The target was a LytTR family DNA-binding domain-containing protein from Bacillota.

Target sequence: MSRFYTANKRLYCETTTGTCLVHSHLHTLMDQLPPHQFLRISSSEIVRIACVKNFTLTKWGSFQVNLTTGTTTYASRRYTQQIRKAAQL

Starting nanobody, numbered sequentially along the chain: QLQLVESGGGLVQPGGSLRLSCEASGFTFSRAFAGWYRQAPGKQRELVAFIQGDSRINYADSVKGRFTISRDNAKNTVYLQMNSLRPEDTAIYYCATLRSNPLNPLTLQFYWGKGTPVTVSS

Predicted starting complex, target first:
């Protein structure tokens, strides 16, 4: 699986073969996931670090997050700044 | 060109030890994120250990107390000392770093080595 995200007040898990509904909340899930394997990129989305190909800074100050699965998603400005600081940019 | 080359893998009996090396070329590790990941057949690639900054080090729970990550900036190399090896540690071990792309400074990219296989079997 490559990411967890919320849509329409439901939590989903994206895998290589499809999308599954998860019966939990994002913050609870983040506390239960193996530490340092996952990265929160917004209030509504967590990605598996090993599935991140790159982060590209957009003109709006947010990272476009490109996953090895081909999915493109976006970090919020707040989490973009945290990622930049951790990478010492 | 940024490149990571892992070495030190091999066949070892349970309880044995191996030391993996990851040498970088085309950039310096310095304080950048450097991590060891592993992938067993049929499983997802998982983080084993990382080092970032001067001494920010973390381990997966499954390897704590048995594995030690370290960095030698003079040799531009990151190491993974693996002690008390178990059959469950059998995997291909990959070195990774997160760096700005030199051709596109707006892009922060993961770079991976080719991997070094480790087999723990009696």
């Amino acid at each position: 699986m490559s990411r967890f995200y919320t849509a329409n007040k439901r939590l989903y898990c994206e895998t290589t073969t499809g999308t599954c509904l998860v019966h939990s909340h994002l913050h609870t899930l983040m506390d239960q996931l193996p530490p340092h394997q996952f990265l929160r990129i917004s209030s509504s989305e967590i990605v598996r670090i090993a599935c991140v190909k790159n982060f590209t800074l957009t003109k709006w100050g947010s990272f476009q997050v490109n996953l090895t699965t081909g999915t493109t998603t976006y970090a919020s400005r707040r989490y973009t700044q945290q990622i930049r600081k951790a990478a010492q940019l | 060109q940024l490149q990571l080359v892992e070495s030190g893998g091999g066949l070892v009996q349970p309880g044995g030890s191996l030391r993996l090396s990851c040498e970088a070329s085309g950039f310096t590790f310095s304080r950048a994120f450097a991590g060891w990941y592993r992938q067993a057949p049929g499983k997802q690639r998982e983080l084993v250990a990382f080092i970032q900054g001067d001494s920010r080090i973390n381990y997966a729970d499954s390897v704590k107390g048995r594995f030690t990550i370290s960095r030698d900036n003079a040799k531009n190399t990151v190491y993974l000392q693996m002690n008390s090896l178990r059959p469950e540690d059998t995997a291909i071990y990959y070195c990774a770093t997160l760096r700005s792309n030199p051709l596109n400074p707006l892009t922060l990219q993961f770079y991976w080595g080719k991997g070094t296989p480790v087999t723990v079997s009696s």

All structures and outcomes were computed, and none was measured in an experiment.

## Variant 1: S30G

With S30G in CDR1, the nanobody scored about level with the starting design. Neither serine nor glycine made a steady contact with the target, so removing the small hydroxyl-bearing side chain apparently cost nothing and gained nothing. The starting design was kept.

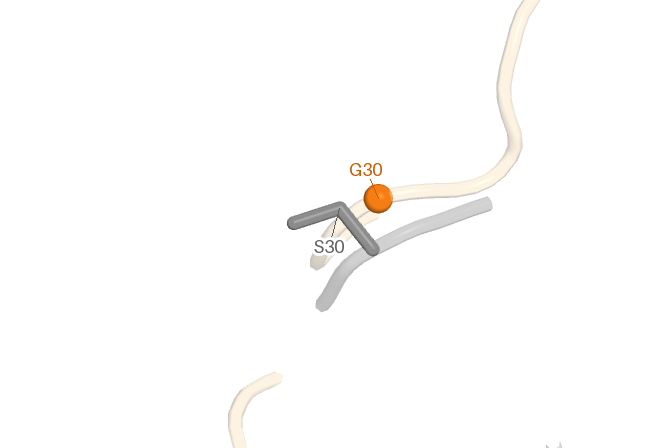
The S30G site, with no target residue near enough to draw; close-ups show the old side chain in gray, the new one in orange and target residues in blue. Throughout, dashed lines are the polar contacts of just the one model drawn; the text counts only contacts that most of the models share.

## Variant 2: S100V

Predicted affinity increased with S100V in CDR3, and this variant became the best design so far. Valine is more hydrophobic than serine, but both only grazed target Leu89. The contacts changed elsewhere: binder Arg31 and Ala32 gained backbone hydrogen bonds to target Gln88, against which Arg31 also packed, while binder Gln52 lost its bond to the backbone of target Ala86. The benefit may therefore have been indirect, through a better seating of CDR1.

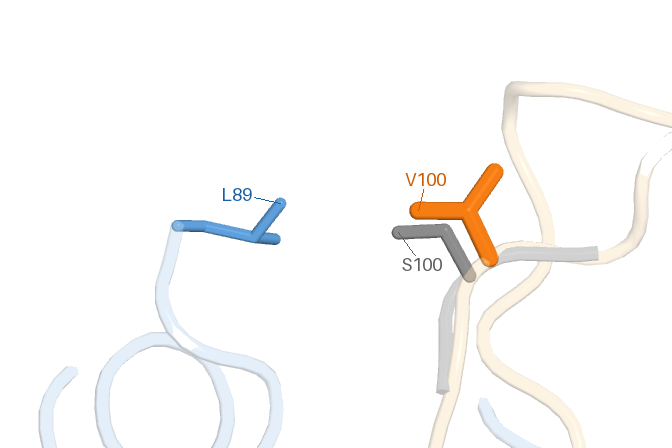
S100V beside target Leu89.

## Variant 3: Q109H

The CDR3 replacement Q109H scored far below the best design so far and was dropped. Glutamine had formed hydrogen bonds with target Asn54 and the backbone of target Lys53. The variant could not be placed reliably on the target, but histidine's shorter, stiffer side chain plausibly failed to reproduce the bonds of the flexible amide.

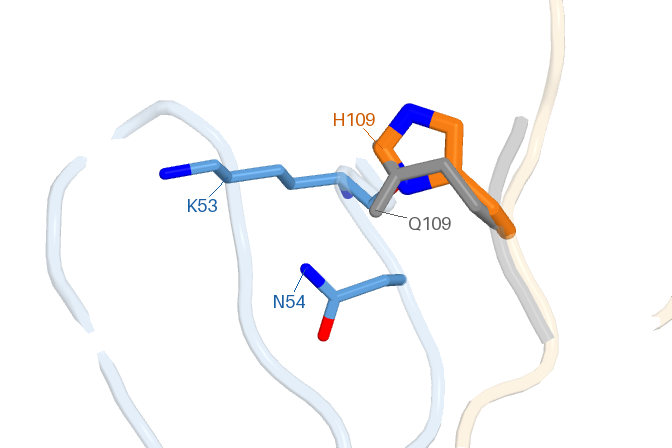
Q109H with target Lys53 and Asn54.

## Variant 4: L98W and F110L

Together, L98W and F110L in CDR3 were predicted to impair binding, and neither was kept. Binder Leu98 had rested against target Phe55, Ala86 and Ala87; tryptophan exchanged Ala86 for Val52. Binder Phe110 had packed against target Val52 and shared a backbone hydrogen bond with Lys53, whereas leucine only brushed these residues and Ile49.

CDR1 also lost contacts with target Ala86 and Gln88, although binder Leu47 gained packing against target Gln37. The bulky indole may have displaced CDR1, or the smaller leucine may have loosened CDR3; the pair did not separate these possibilities.

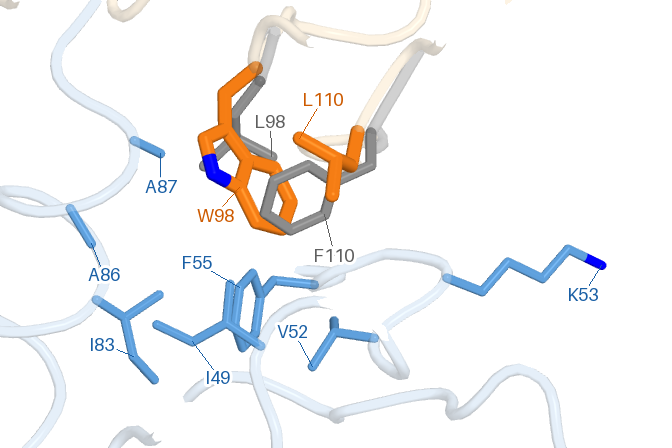
L98W and F110L among target Ile49, Val52, Lys53, Phe55, Ile83, Ala86 and Ala87.

## Variant 5: L98K

Predicted affinity decreased sharply with L98K, so leucine stayed. No dependable model of the complex emerged. Leucine had occupied a nonpolar patch formed by target Phe55, Ala86 and Ala87, where lysine's charged tip would probably have had to shed water without finding a compensating partner.

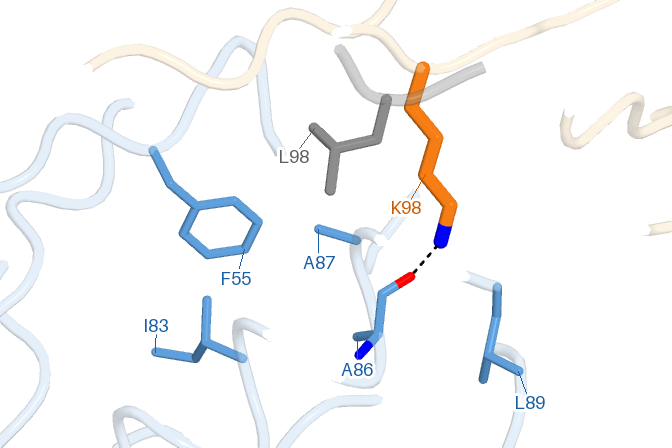
L98K facing target Phe55, Ile83, Ala86, Ala87 and Leu89.

## Variant 6: R56K

R56K in CDR2 left predicted affinity essentially unchanged and was not carried forward. Arginine had sat near the like charge of target Lys85, while lysine, also positive, made no lasting contact. Any repulsion relieved by the exchange seemed too small to matter.

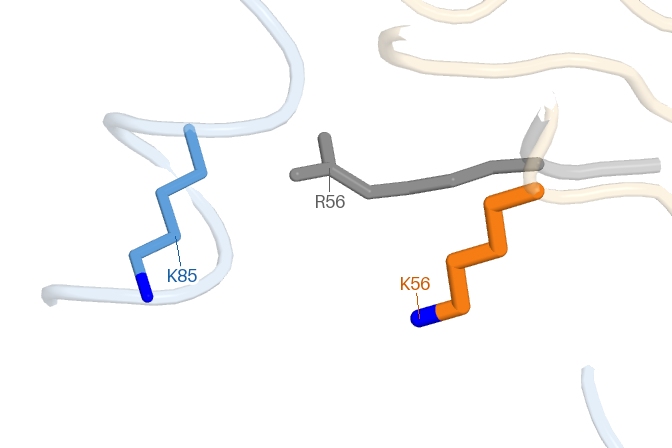
R56K and target Lys85.

## Variant 7: Q52S and F110R

The combination of Q52S in CDR2 and F110R in CDR3 scored far below the best design so far and was discarded. Binder Gln52 had bonded to the backbone of target Lys85 and leaned on Ala86, contacts that serine may have been too short to keep. Arginine put a charge where binder Phe110 had met the hydrophobic target Val52. With no trustworthy bound structure, either replacement or both could have been responsible.

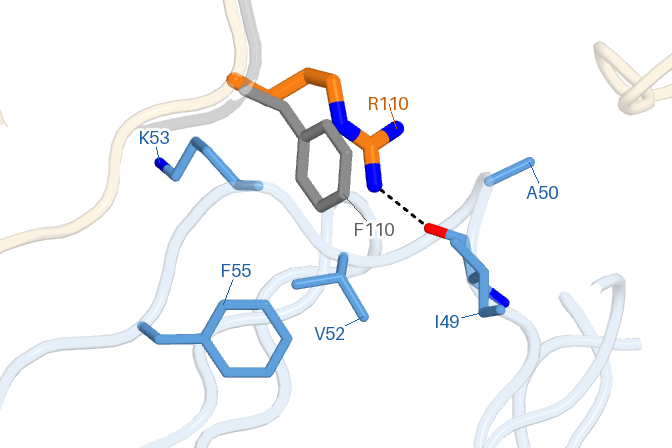
F110R with target Ile49, Ala50, Val52, Lys53 and Phe55.

## Variant 8: L108S

L108S in CDR3 was predicted to impair binding severely and was not adopted. Leucine had nestled among target Phe55, Phe63, Ala87 and Leu89 while its backbone paired with that of Phe55. Serine could in principle make the same backbone bond, yet the variant had no well-defined placement. This suggested that the hydrophobic side chain was a main anchor.

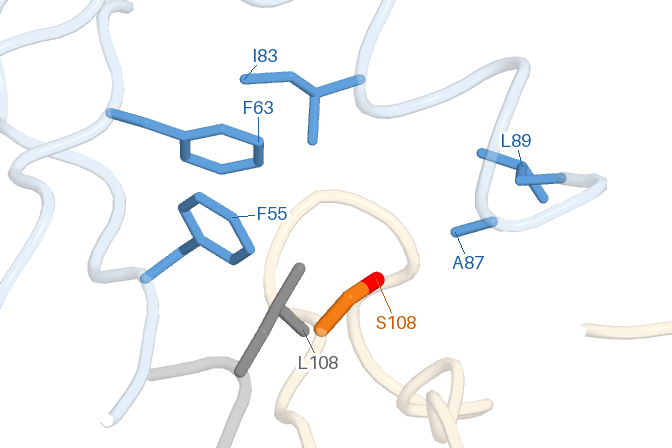
L108S amid target Phe55, Phe63, Ile83, Ala87 and Leu89.

## Variant 9: A32D and F110T

A large decrease in predicted affinity followed A32D in CDR1 with F110T in CDR3, and both were dropped. Binder Ala32 had bonded through its backbone to target Gln88, and aspartate added a charge at that close approach. Threonine offered target Val52 much less nonpolar surface than phenylalanine had. The bound arrangement was uncertain, and the loss could not be assigned to either replacement.

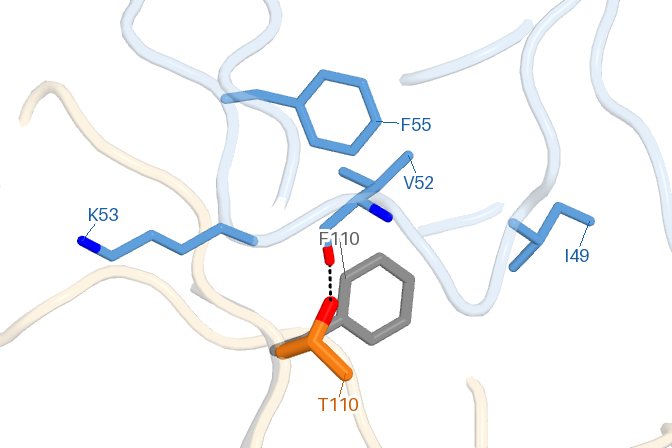
F110T near target Ile49, Val52, Lys53 and Phe55.

## Variant 10: L98H

The L98H variant scored far below the best design so far and was set aside. It gave no convincing complex. Histidine is often uncharged, so its polar, flat ring may itself have been a poor match for target Phe55, Ala86 and Ala87, where leucine had packed.

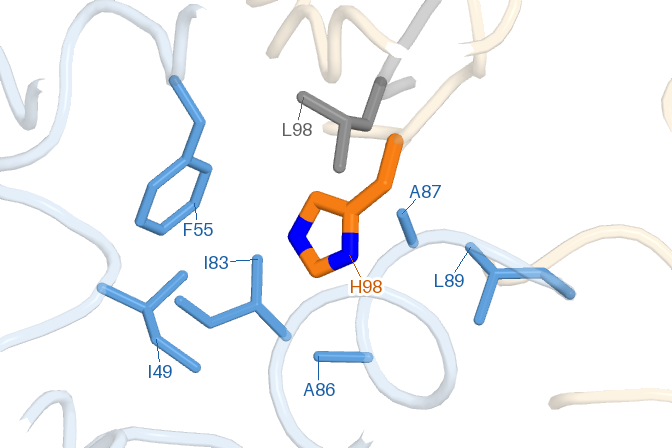
L98H with target Ile49, Phe55, Ile83, Ala86, Ala87 and Leu89.

## Variant 11: Q109Y

Q109Y greatly decreased predicted affinity, and glutamine was retained. Tyrosine's contacts could not be established with confidence. Like histidine, it put a rigid ring in place of the amide that had bonded to target Lys53 and Asn54, which suggested that hydrogen-bond geometry mattered more here than added surface.

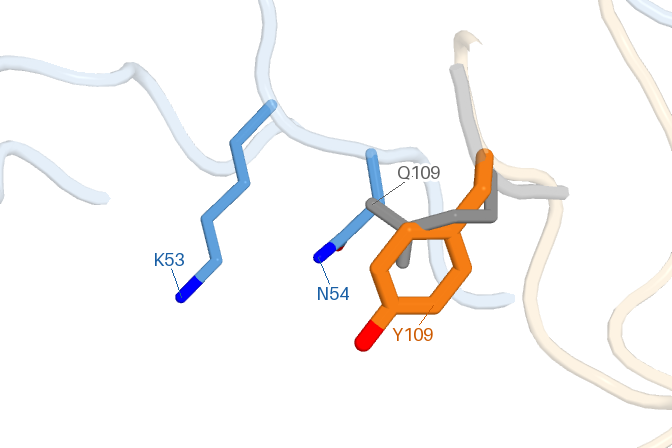
Q109Y alongside target Lys53 and Asn54.

## Variant 12: T107R

Binding was predicted to be strongly impaired by T107R in CDR3, which was not kept. Threonine had packed against target Asn54 and formed a hydrogen bond with target Thr56. Arginine preserved only the packing, and nearby binder Gln109 lost its bonds to target Lys53 and Asn54. The long, charged side chain appeared to upset a polar network that had accommodated the compact threonine.

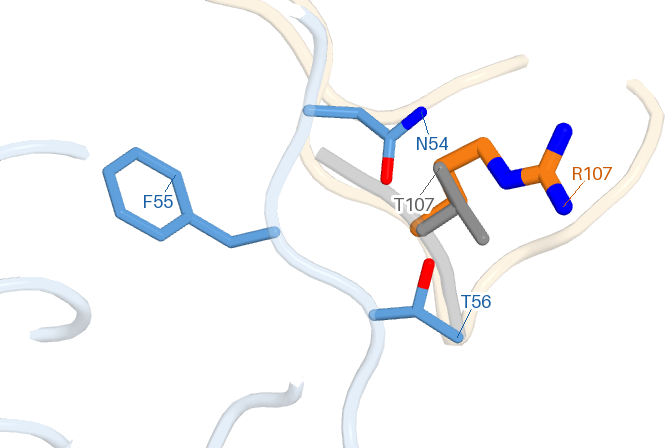
T107R opposite target Asn54, Phe55 and Thr56.

## Variant 13: F33Y and N58G

Pairing F33Y in CDR1 with N58G in CDR2 was predicted to improve binding, and both entered the best design so far. Binder Phe33 had packed against target Ala86 and shared a backbone bond with it, whereas tyrosine only skimmed Ala86 and Gln88. Binder Asn58 had bonded to and packed against target His36, which glycine scarcely reached.

Elsewhere, binder Gln52 regained its bond to the backbone of target Ala86, binder Asp61 gained packing against target Pro35, and binder Arg31 lost packing against target Gln88. These mixed changes did not clearly explain the improvement, and neither replacement could be credited alone.

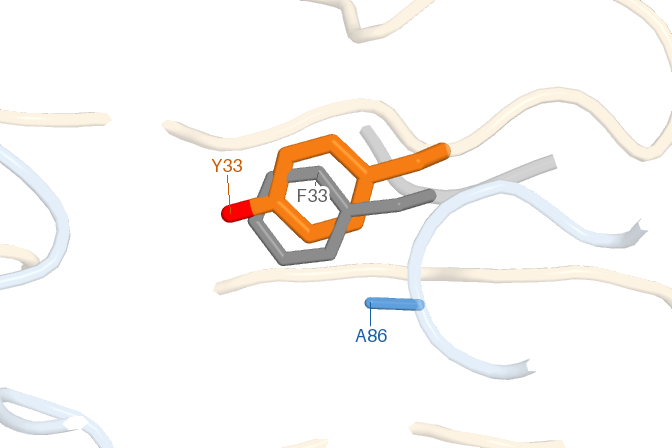
F33Y next to target Ala86.

## Variant 14: S30G

On the background of S100V, F33Y and N58G, the S30G replacement scored above the best design so far and was carried forward. Serine had made no steady contact, and glycine only lightly touched target Gln88. However, binder Tyr33 now packed against target Ala86 and paired with its backbone. Binder Gln52 lost its bond to that residue, and binder Gln44 and Gln109 lost packing against target Met1 and Asn54, respectively.

Glycine's backbone freedom may have let the tyrosine-bearing CDR1 settle. The same replacement had been neutral in the starting design, so its value appeared to depend on the surrounding sequence.

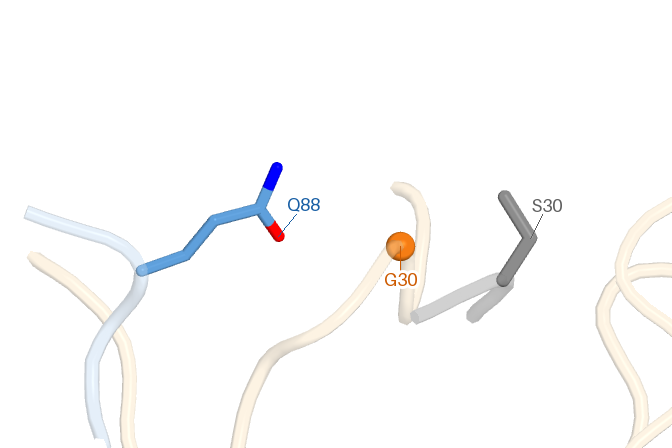
S30G with target Gln88.

## Variant 15: G30Y and Q52Y

Predicted affinity decreased steeply with G30Y in CDR1 and Q52Y in CDR2, and neither was retained. Binder Gly30 had grazed target Gln88 and binder Gln52 had rested on target Ala86, but neither tyrosine held a steady contact. Binder Tyr33 and Leu98 also let go of Ala86, although binder Gln109 recovered packing against target Asn54. One or both large rings may have pushed the nanobody away from the helix carrying Ala86.

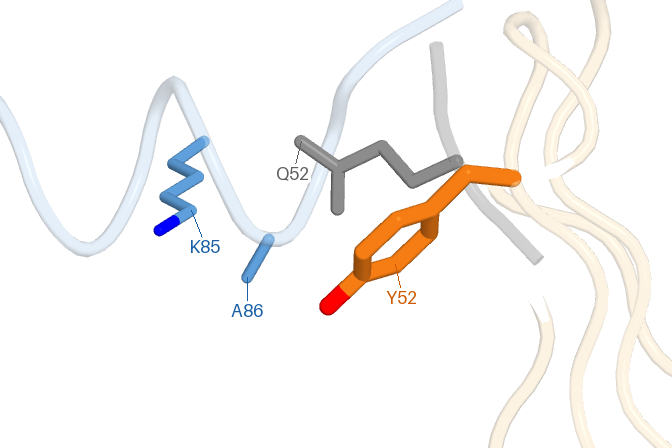
Q52Y beside target Lys85 and Ala86.

## Variant 16: L98M

L98M scored below the best design so far and was dropped. Methionine kept leucine's contact with target Phe55 but not those with Ala86 and Ala87, and binder Tyr33 lost its hold on Ala86. Hydrophobicity alone thus seemed insufficient: leucine's branched shape probably bridged Phe55 and the helix better than an unbranched chain did.

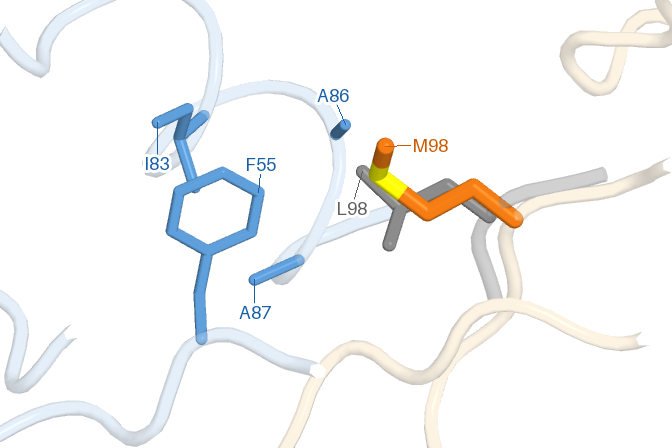
L98M facing target Phe55, Ile83, Ala86 and Ala87.

## Variant 17: L98D

The L98D replacement was predicted to impair binding greatly, and leucine again stayed. The variant had no reliable binding orientation. Aspartate resembles leucine in outline, but burying its carboxylate against target Phe55, Ala86 and Ala87 would probably have been costly, in line with the results for lysine and histidine.

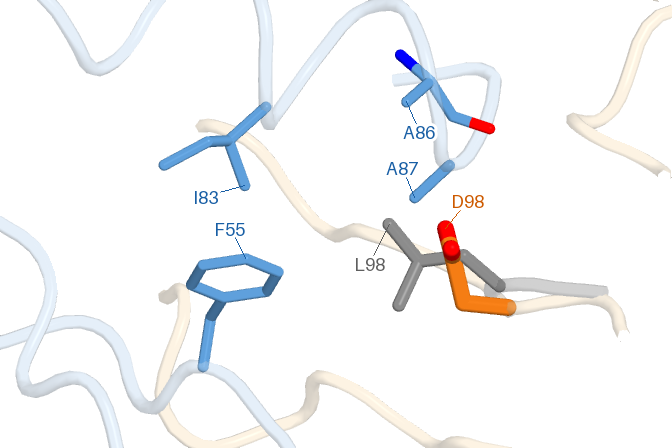
L98D laid onto the earlier design's pose, with target Phe55, Ile83, Ala86 and Ala87.

## What the predictions favored

The best design overall carried S30G, F33Y, N58G and S100V. It scored far above the starting design, and its interface was predicted with confidence.

Final sequence: QLQLVESGGGLVQPGGSLRLSCEASGFTFGRAYAGWYRQAPGKQRELVAFIQGDSRIGYADSVKGRFTISRDNAKNTVYLQMNSLRPEDTAIYYCATLRVNPLNPLTLQFYWGKGTPVTVSS

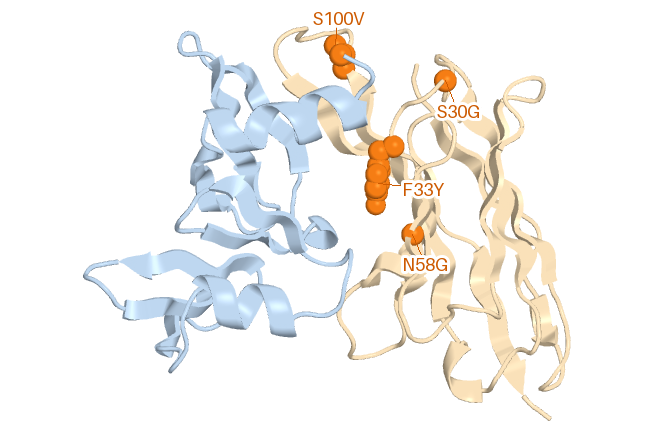
The whole final complex, with the target in pale blue, the binder in pale orange and side chains that differ from the start as orange spheres.

The predictions favored a CDR3 lying along the target's Lys53 to Leu57 strand, with binder Leu106, Leu108 and Phe110 making backbone bonds to target Leu57, Phe55 and Lys53, respectively. Binder positions 98 and 108 were best served by leucines spanning target Phe55 and the adjacent helix. A compact hydroxyl at binder position 107 and a flexible amide at 109 supplied hydrogen bonds to the strand. Phenylalanine appeared preferable at 110, though it was only ever replaced alongside another residue.

Around this core, the favored design held CDR1 against target Ala86 and Gln88, seemingly with indirect help from binder Gly30 and Val100. Binder Tyr37 met target Ala50, binder Gln44 bonded to target Met1 and Arg48, and binder Leu47, Phe50 and Asp61 covered the target's Pro35 to Gln37 loop. Those five positions were never varied, so their preferences remained unknown.

The predictions argued against charged or polar residues at binder position 98, and less strongly against methionine there. They also disfavored serine at 108, arginine at 107, aromatic rings at 109 and paired tyrosines at 30 and 52. Overall, they favored preserving the hydrophobic anchors and hydrogen bonds of CDR3 while making modest changes at the edges of the interface.